Designing a minibinder against a Cellvibrio DUF1795 protein

A proline sits in a helix of this target, a DUF1795 domain-containing protein from Cellvibrio, offering a nonpolar ring with a lysine and arginines nearby. A 77-residue minibinder is modelled against this surface. The structures are computed, so every effect on binding is a prediction, not a measurement.

Target sequence, possibly one domain of the protein: MVTDILNKLRFYLAVVSQAALLLFASATQATTVHLAPGLEITLPSSLALDVIPPQDQISSPVIAGVISGEPGYFIAANKVKTWEKNSVLWKRLESEIRKRSTDGEFTLNQRGHFVTRTNDKVWFHVYHYTTAEQSHQQVYFLLKDQRTTYWITLTMVEGVDINLTIPIAKALIRRARVI

Starting binder: MKYYKPTEEDLKRIKALKKRMIEIFGEYGKGEFTPKEVNELVNDYLNALYIAKSKEQFEENLKALQELADKNAKKLQ

Here is the predicted structure of the unmutated complex.
Amino acid sequence: MVTDILNKLRFYLAVVSQAALLLFASATQATTVHLAPGLEITLPSSLALDVIPPQDQISSPVIAGVISGEPGYFIAANKVKTWEKNSVLWKRLESEIRKRSTDGEFTLNQRGHFVTRTNDKVWFHVYHYTTAEQSHQQVYFLLKDQRTTYWITLTMVEGVDINLTIPIAKALIRRARVI
Amino acid sequence: MKYYKPTEEDLKRIKALKKRMIEIFGEYGKGEFTPKEVNELVNDYLNALYIAKSKEQFEENLKALQELADKNAKKLQ
């Protein structure tokens, strides 16, 4: 509900801003989003994406994937403060999932890895679990360079097909840069 | 084995869909994605067909991907 209201308000702002941009910009400009301290993604114009601005000075923006005119999936990131082995990070994440899930249960449906354009390594796990009456599918990506580690999380509105969102998220994350 | 194994006919359907999706997304993403990146995106979509756990899920996923391709083809006119 809050996301729907924010999307409607952003639609009105986007229409007004689009008219102004058409007057000034003949050249296409890529939008760069700073998802976390030192992590940026340059958004392609060919995908139906919105940016949800941060709520305060310390929050980070969220990329929203638009499905049928409404936000359907979300990509957010957090910087990991201390370098840790992936196995430690996965165990810690799974502990947090157990705290939220019905009977402490979850399913790890898929895992994989890939690299970004700048050759940073990314690993990901696909989880399914329930809370109360709701089913959740979430994808957690670990992006690492030599010095820093980021969580990148793909979440989606219930009923959205995860097999249609994971490819887009991977395409976006391939464009991520650690600065 | 925990995944549905595509038949020879299924593999032909996958190949046809892959060719079509590469053409559609290659044109749609022109200037923003390289041909390699388009191939990676299409392969990522097609992965749903290889990780289906039943014939029923395979058919459902294939239908969803065909509909995705149809929707994006209309954007190209």
């Amino acid at each position: 509900m809050v996301t729907d209201i924010l999307n409607k308000l952003r639609f009105y702002l986007a229409v007004v801003s689009q008219a102004a941009l058409l007057l000034f910009a003949s050249a296409t400009q890529a939008t760069t989003v700073h998802l976390a301290p030192g992590l940026e993604i340059t958004l392609p114009s060919s995908l139906a994406l919105d940016v949800i601005p941060p709520q305060d000075q310390i929050s980070s923006p969220v990329i929203a994937g638009v499905i049928s005119g409404e936000p359907g999936y979300f990509i957010a990131a957090n910087k990991v403060k201390t370098w840790e082995k992936n196995s430690v990070l996965w165990k810690r994440l799974e502990s947090e999932i157990r705290k939220r899930s019905t009977d402490g249960e979850f399913t790890l449906n898929q895992r994989g890895h890939f690299v970004t354009r700048t050759n940073d390594k990314v690993w990901f796990h696909v989880y399914h679990y329930t809370t109360a009456e709701q089913s959740h599918q979430q994808v957690y990506f670990l992006l690492k360079d030599q010095r820093t580690t980021y969580w990148i999380t793909l979440t989606m509105v219930e009923g959205v097909d995860i097999n249609l969102t994971i490819p887009i998220a991977k395409a976006l994350i391939r464009r991520a840069r650690v600065i | 084995m925990k995944y549905y194994k595509p038949t020879e006919e299924d593999l032909k359907r996958i190949k046809a869909l892959k060719k079509r999706m590469i053409e559609i997304f290659g044109e749609y993403g022109k200037g923003e994605f390289t041909p390699k990146e388009v191939n990676e995106l299409v392969n990522d979509y097609l992965n749903a067909l290889y990780i289906a756990k039943s014939k029923e899920q395979f058919e459902e996923n294939l239908k969803a991907l065909q509909e995705l391709a149809d929707k994006n083809a209309k954007k190209l006119q």

In the starting model, the binder's second helix lies along the target helix bearing that proline, Pro167, while a binder loop meets the target loop around Ser45. Each variant is made from and compared with the parent, the best design so far.

Q: Ala64, in the binder's third helix, only grazes target Asp161. What follows from changing Ala64 to Val?

A: The variant is a far poorer predicted binder. The valine packs against target Leu164, which looks favorable, so the contacts do not explain the loss. A side chain branched close to the backbone may suit this helix less well than alanine.

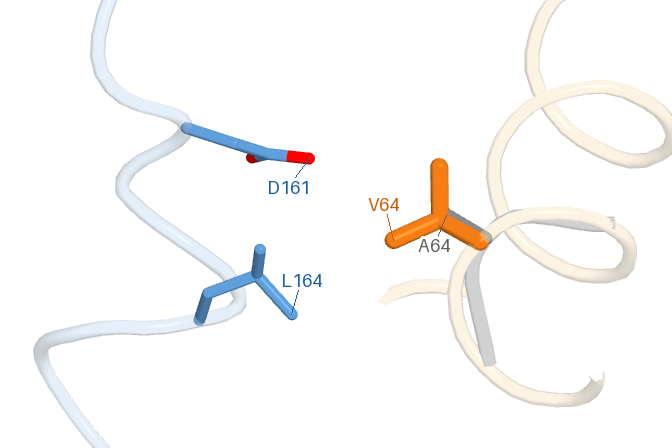
Ala64 to Val near target Asp161 and Leu164, with the old binder laid onto the new pose, the old side chain gray, the new one orange and target residues blue. Each close-up shows one of several predicted models, with close polar atoms joined by dashes; the description keeps to bonds found in a majority of the models.

Q: Binder loop residue Glu32 packs against target Pro44 and Ser45 and hydrogen-bonds to the side chains and backbones of Ser45 and Ser46. Its own backbone bonds to target Arg117 and Arg175. What does Glu32 to Thr do?

A: The modelled interface deteriorates sharply. Threonine keeps the contact with Pro44 and bonds to Ser46 and Arg175, but loses Ser45, the Ser46 backbone and Arg117. Elsewhere, binder Glu37 gains a salt bridge to target Arg175 and binder Leu41 packs on target Ile168, without making up the loss. Threonine probably lacks the reach and the carboxylate needed to engage both serines.

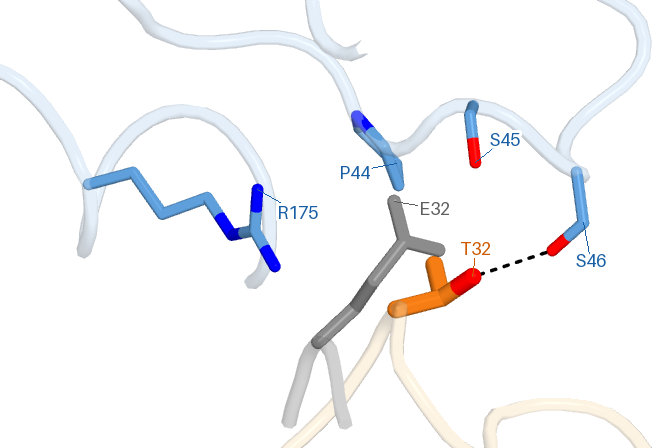
Glu32 to Thr beside target Pro44, Ser45, Ser46 and Arg175.

Q: Binder Phe33 rests on target Pro44. In the second helix, Glu40 packs and forms a salt bridge with target Arg174, while Asp44 packs on target Pro167 and Lys170 and pairs with the charges of Lys170 and Arg174. What if Phe33 to Gln, Glu40 to Asp and Asp44 to Trp come together?

A: Predicted binding is much weaker, and the model finds no reliable placement for the binder. Losing an aromatic ring, shortening one acid and replacing another with a bulky neutral group could each contribute.

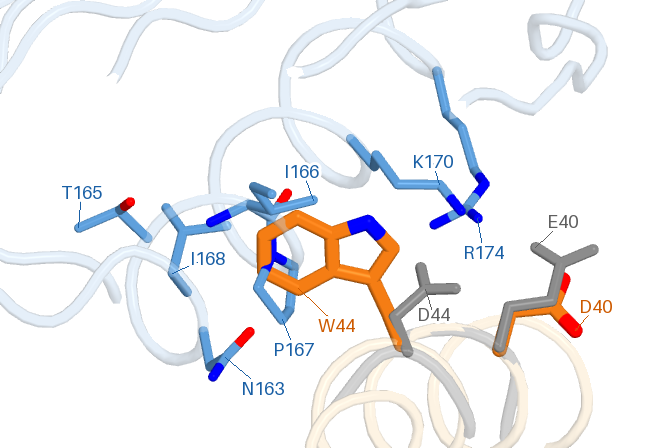
Asp44 to Trp and Glu40 to Asp, laid onto the parent's pose near target Pro167, Lys170 and Arg174.

Q: Tyr28, in the binder's first helix, packs on target Ser46 and hydrogen-bonds to its backbone. Binder Glu32 holds the target's two serines, and Glu37 forms a salt bridge with target Arg117. How do Tyr28 to Ile, Glu32 to Arg and Glu37 to Arg fare?

A: This is a much poorer predicted binder, with no dependable docked structure. Isoleucine has no hydrogen-bonding side chain, and the new arginines bring positive charge toward target Arg117 and Arg175. Repulsion is plausible, though no single substitution can be blamed.

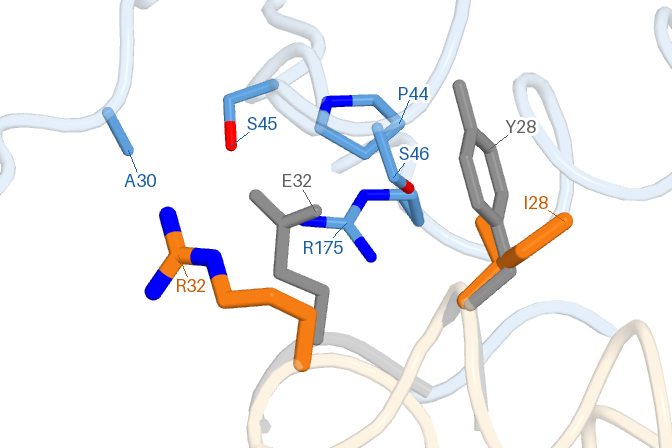
Glu32 to Arg and Tyr28 to Ile, laid onto the parent's pose beside target Pro44, Ser45, Ser46 and Arg175.

Q: Binder Tyr45 covers target Leu164, Pro167 and Ile168, Ala48 packs on target Asn163, and Leu65 brushes target Leu164. What is the effect of Tyr45 to His, Ala48 to Asn and Leu65 to Glu?

A: The modelled interface deteriorates greatly, and the binder's position becomes uncertain. All three substitutions add polarity around a largely nonpolar patch. Together they may make burial costly, since polar groups give up water and need partners in return.

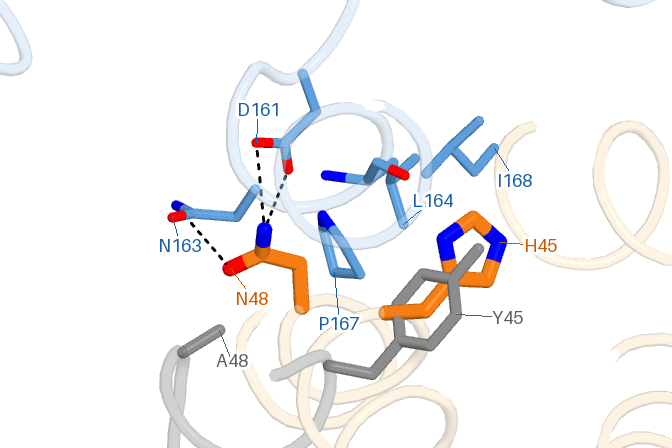
Tyr45 to His and Ala48 to Asn near target Asn163, Leu164, Pro167 and Ile168.

Q: Binder Glu37 pairs with target Arg117. What happens with Glu37 to Lys alone?

A: The result is a far poorer predicted binder that the model cannot place with confidence. The likely cause is that an attraction to Arg117 becomes a repulsion. This fits the earlier variant with arginine here, and shows that reversing this one charge is enough to upset the prediction.

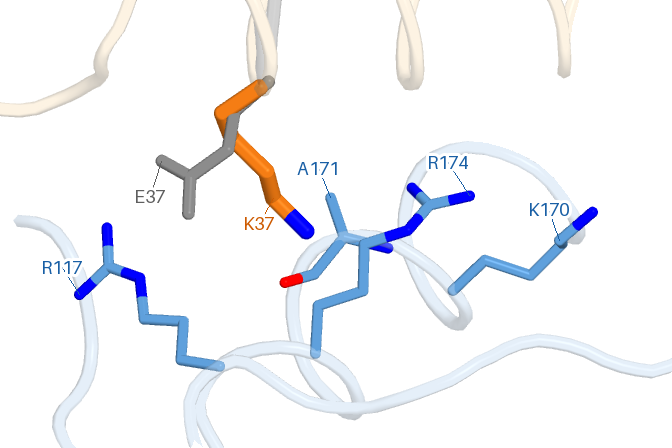
Glu37 to Lys, laid onto the parent's pose among target Arg117, Lys170, Ala171 and Arg174.

Q: Binder Glu40 lies against target Arg174 and forms a salt bridge with it. What comes of Glu40 to Ser?

A: Predicted binding is essentially unchanged, and the parent stays. Serine makes only a glancing contact with Arg174, so this salt bridge appears dispensable, perhaps because binder Asp44 also pairs with that arginine. Salt bridges that look alike in a model need not matter equally.

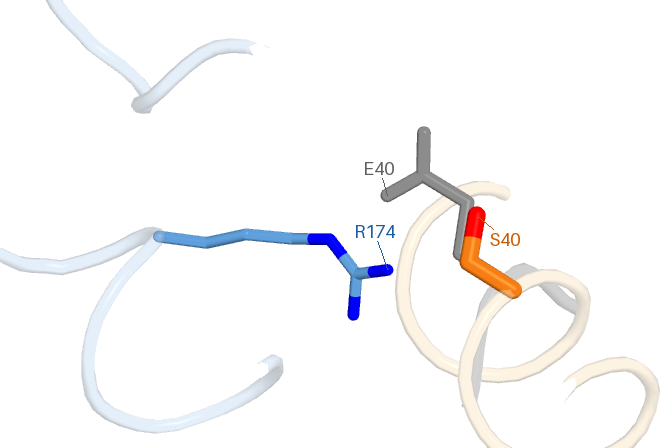
Glu40 to Ser beside target Arg174.

Q: Binder Asn47, in the second helix, lightly touches target Gln110. In the following loop, Ile51 skims target Gln110 and Asn163, and Lys53 skims target Asn109. What do Asn47 to His, Ile51 to Val and Lys53 to Pro bring?

A: The modelled interface improves, and this variant becomes the parent. His47 hydrogen-bonds to Gln110 on a target strand, while Val51 and Pro53 make no lasting target contact. The new bond is a plausible reason, but proline could also stiffen the loop, and the effects cannot be separated.

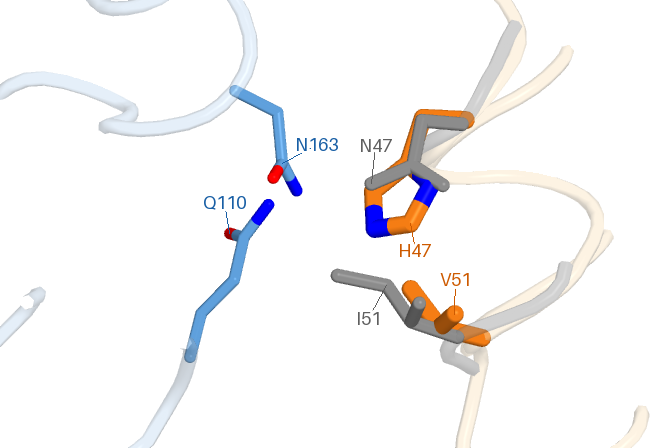
Asn47 to His and Ile51 to Val near target Gln110 and Asn163.

Q: Binder Glu40 and Asp44 both pair with target Arg174, and Asp44 also meets target Lys170 and Pro167. Lys71, in the third helix, grazes target Ser68. How does the design respond to Glu40 to Ile, Asp44 to Asn and Lys71 to Tyr?

A: It becomes a much poorer predicted binder, without a trustworthy pose. Neither acid remains to meet Lys170 and Arg174. Since serine is tolerated at position 40, suspicion falls on losing Asp44 or both charges at once, although the isoleucine and tyrosine may also contribute.

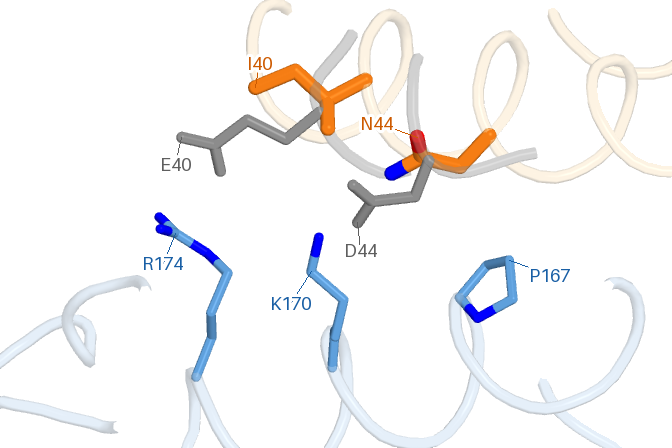
Asp44 to Asn and Glu40 to Ile near target Pro167, Lys170 and Arg174.

Q: Binder Asn43 and Asn72 have no steady contact with the target, and Asn61 just reaches target Asn163. What is the result of Asn43 to Asp, Asn61 to Arg and Asn72 to Thr?

A: The variant is a better predicted binder, and all three substitutions carry forward. Arg61 still only brushes Asn163 and the other two form no steady contact, so direct interactions offer no explanation. Effects on the binder's fold or overall charge distribution are possible.

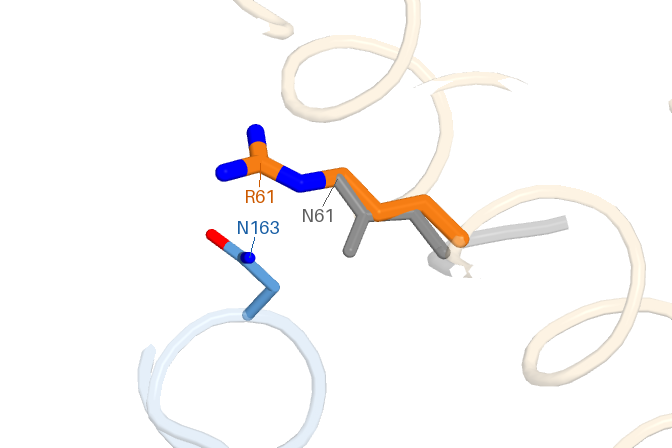
Asn61 to Arg beside target Asn163.

Q: Gln66, in the binder's third helix, makes no persistent target contact. What about Gln66 to Glu?

A: The modelled interface holds about level, and the substitution is not kept. Glutamate also stays clear of the target, so its charge probably has little to act on.

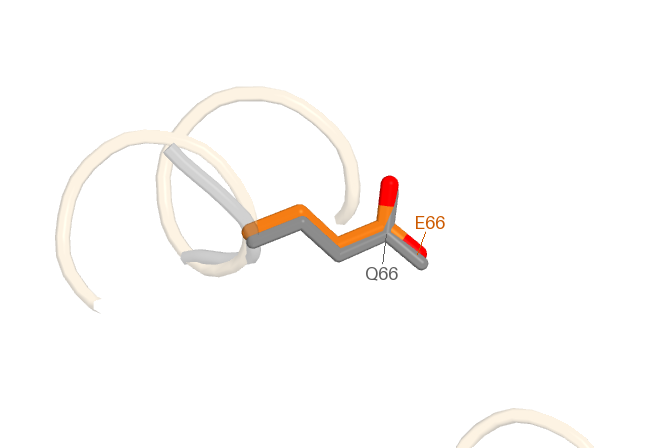
Gln66 to Glu, with no target residue close enough to be drawn.

Q: Along the binder's second helix, Glu40 pairs with target Arg174, Leu41 packs on target Pro167, and Ala48 packs on target Asn163. Where do Glu40 to Lys, Leu41 to Gln and Ala48 to Ile lead?

A: Predicted binding falls steeply. Lys40 still lies against Arg174, but without a salt bridge. Gln41 merely skims target Pro167, Ala171 and Arg174, and Ile48 retains the Asn163 contact. Adjacent positive charges, looser nonpolar packing and added bulk at position 48 may each play a part.

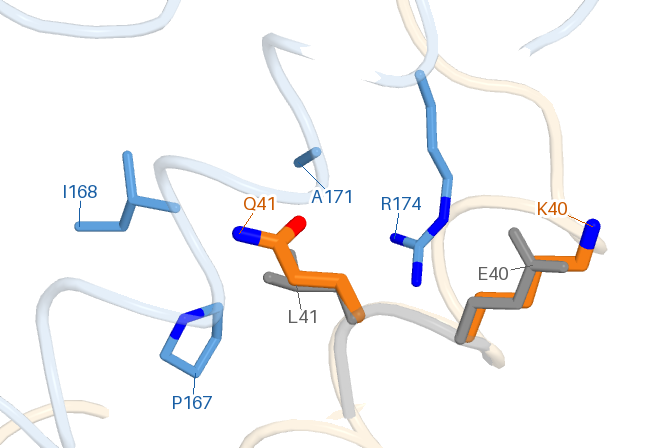
Leu41 to Gln and Glu40 to Lys near target Pro167, Ile168, Ala171 and Arg174.

Q: Binder Phe33 packs against target Pro44. What happens when one ring replaces another, with Phe33 to His?

A: The modelled interface deteriorates badly, leaving no convincing bound arrangement. Histidine is smaller and more polar, which suggests that this spot needs a substantial nonpolar surface. The earlier variant containing glutamine here agrees with that reading.

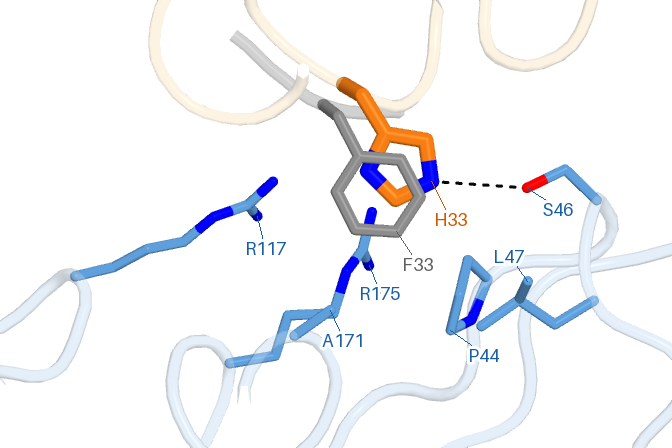
Phe33 to His among target Pro44, Ser46, Leu47, Arg117, Ala171 and Arg175.

Q: Gly29, in the binder's first helix, has no steady target contact. What does Gly29 to Leu change?

A: This variant is a better predicted binder and becomes the parent. Leucine touches target Ser46 and Leu47 only lightly, but binder Phe33 now also packs on target Ala171 and Arg175. The benefit may be indirect: leucine favors a helix more than glycine does, and could help seat the nearby phenylalanine.

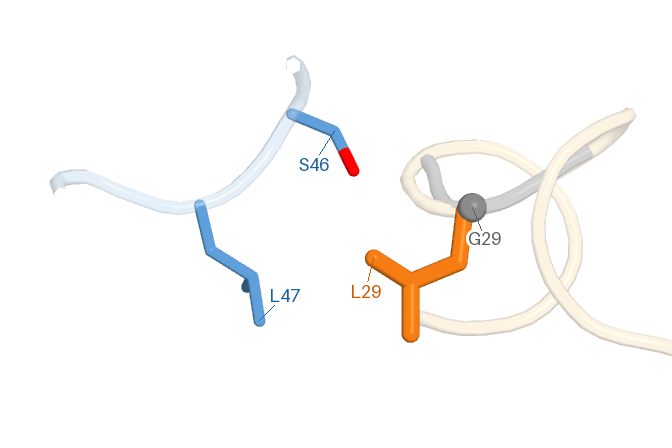
Gly29 to Leu beside target Ser46 and Leu47.

Q: In this parent, binder Leu41 packs on target Pro167 and Ile168, Tyr45 covers those and target Leu164, and Ala64 grazes target Asp161. How do Leu41 to Arg, Tyr45 to His and Ala64 to Gln turn out?

A: They give a far poorer predicted binder. Arg41 makes only faint contacts with target Leu47, Pro167, Ile168 and Ala171. His45 packs on Pro167 alone, and Gln64 still just grazes Asp161. Reduced cover of the nonpolar patch is a likely reason, consistent with the other polar replacements at 41 and 45, though neither position is tested alone.

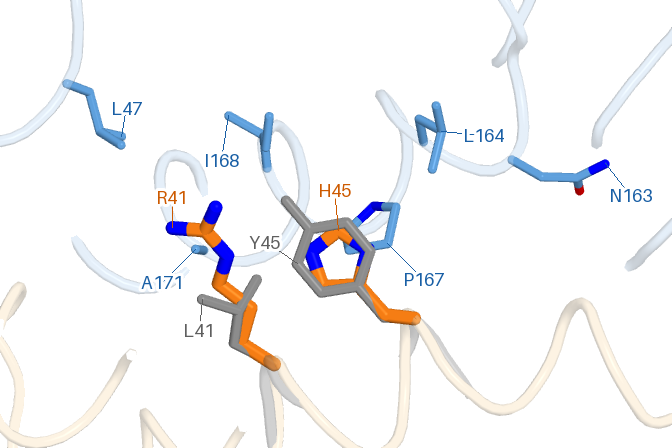
Leu41 to Arg and Tyr45 to His near target Leu47, Leu164, Pro167, Ile168 and Ala171.

The best design overall is the Gly29 to Leu variant, which also carries Asn43 to Asp, Asn47 to His, Ile51 to Val, Lys53 to Pro, Asn61 to Arg and Asn72 to Thr. It is a far better predicted binder than the start, and its interface is modelled with confidence.

Final binder: MKYYKPTEEDLKRIKALKKRMIEIFGEYLKGEFTPKEVNELVDDYLHALYVAPSKEQFEERLKALQELADKTAKKLQ

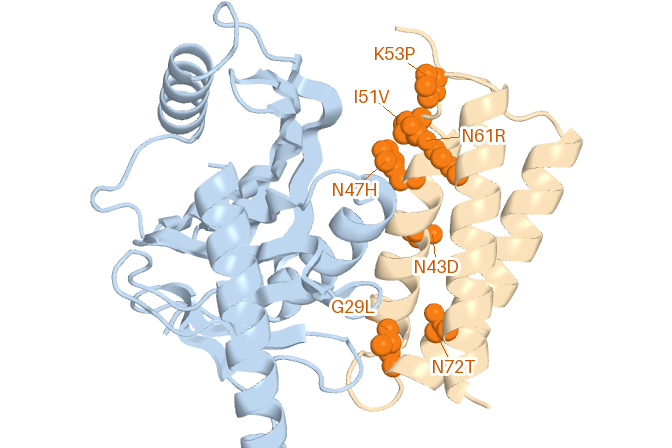
The whole final complex, with the target pale blue, the binder pale orange and side chains that differ from the start as orange spheres.

The predictions favor keeping the original interface core and refining its surroundings. At the target's serine loop, they favor binder Glu32 for its hydrogen bonds, with nonpolar Phe33 against Pro44 and Leu29 nearby. Binder Tyr28 also bonds to this loop, though its separate value is untested. The target's basic residues appear to want acids: binder Glu37 for Arg117 and, on less direct evidence, Asp44 for Lys170 and Arg174. Position 40 can give up its charge for serine.

Over target Leu164, Pro167 and Ile168, the predictions favor the largely nonpolar binder side chains Leu41 and Tyr45, with small Ala48 and Ala64 alongside and His47 reaching target Gln110, though most of this evidence comes from combined substitutions. They disfavor positive charge at binder position 37, threonine at 32, valine at 64, and more polar replacements for Phe33, Leu41 or Tyr45.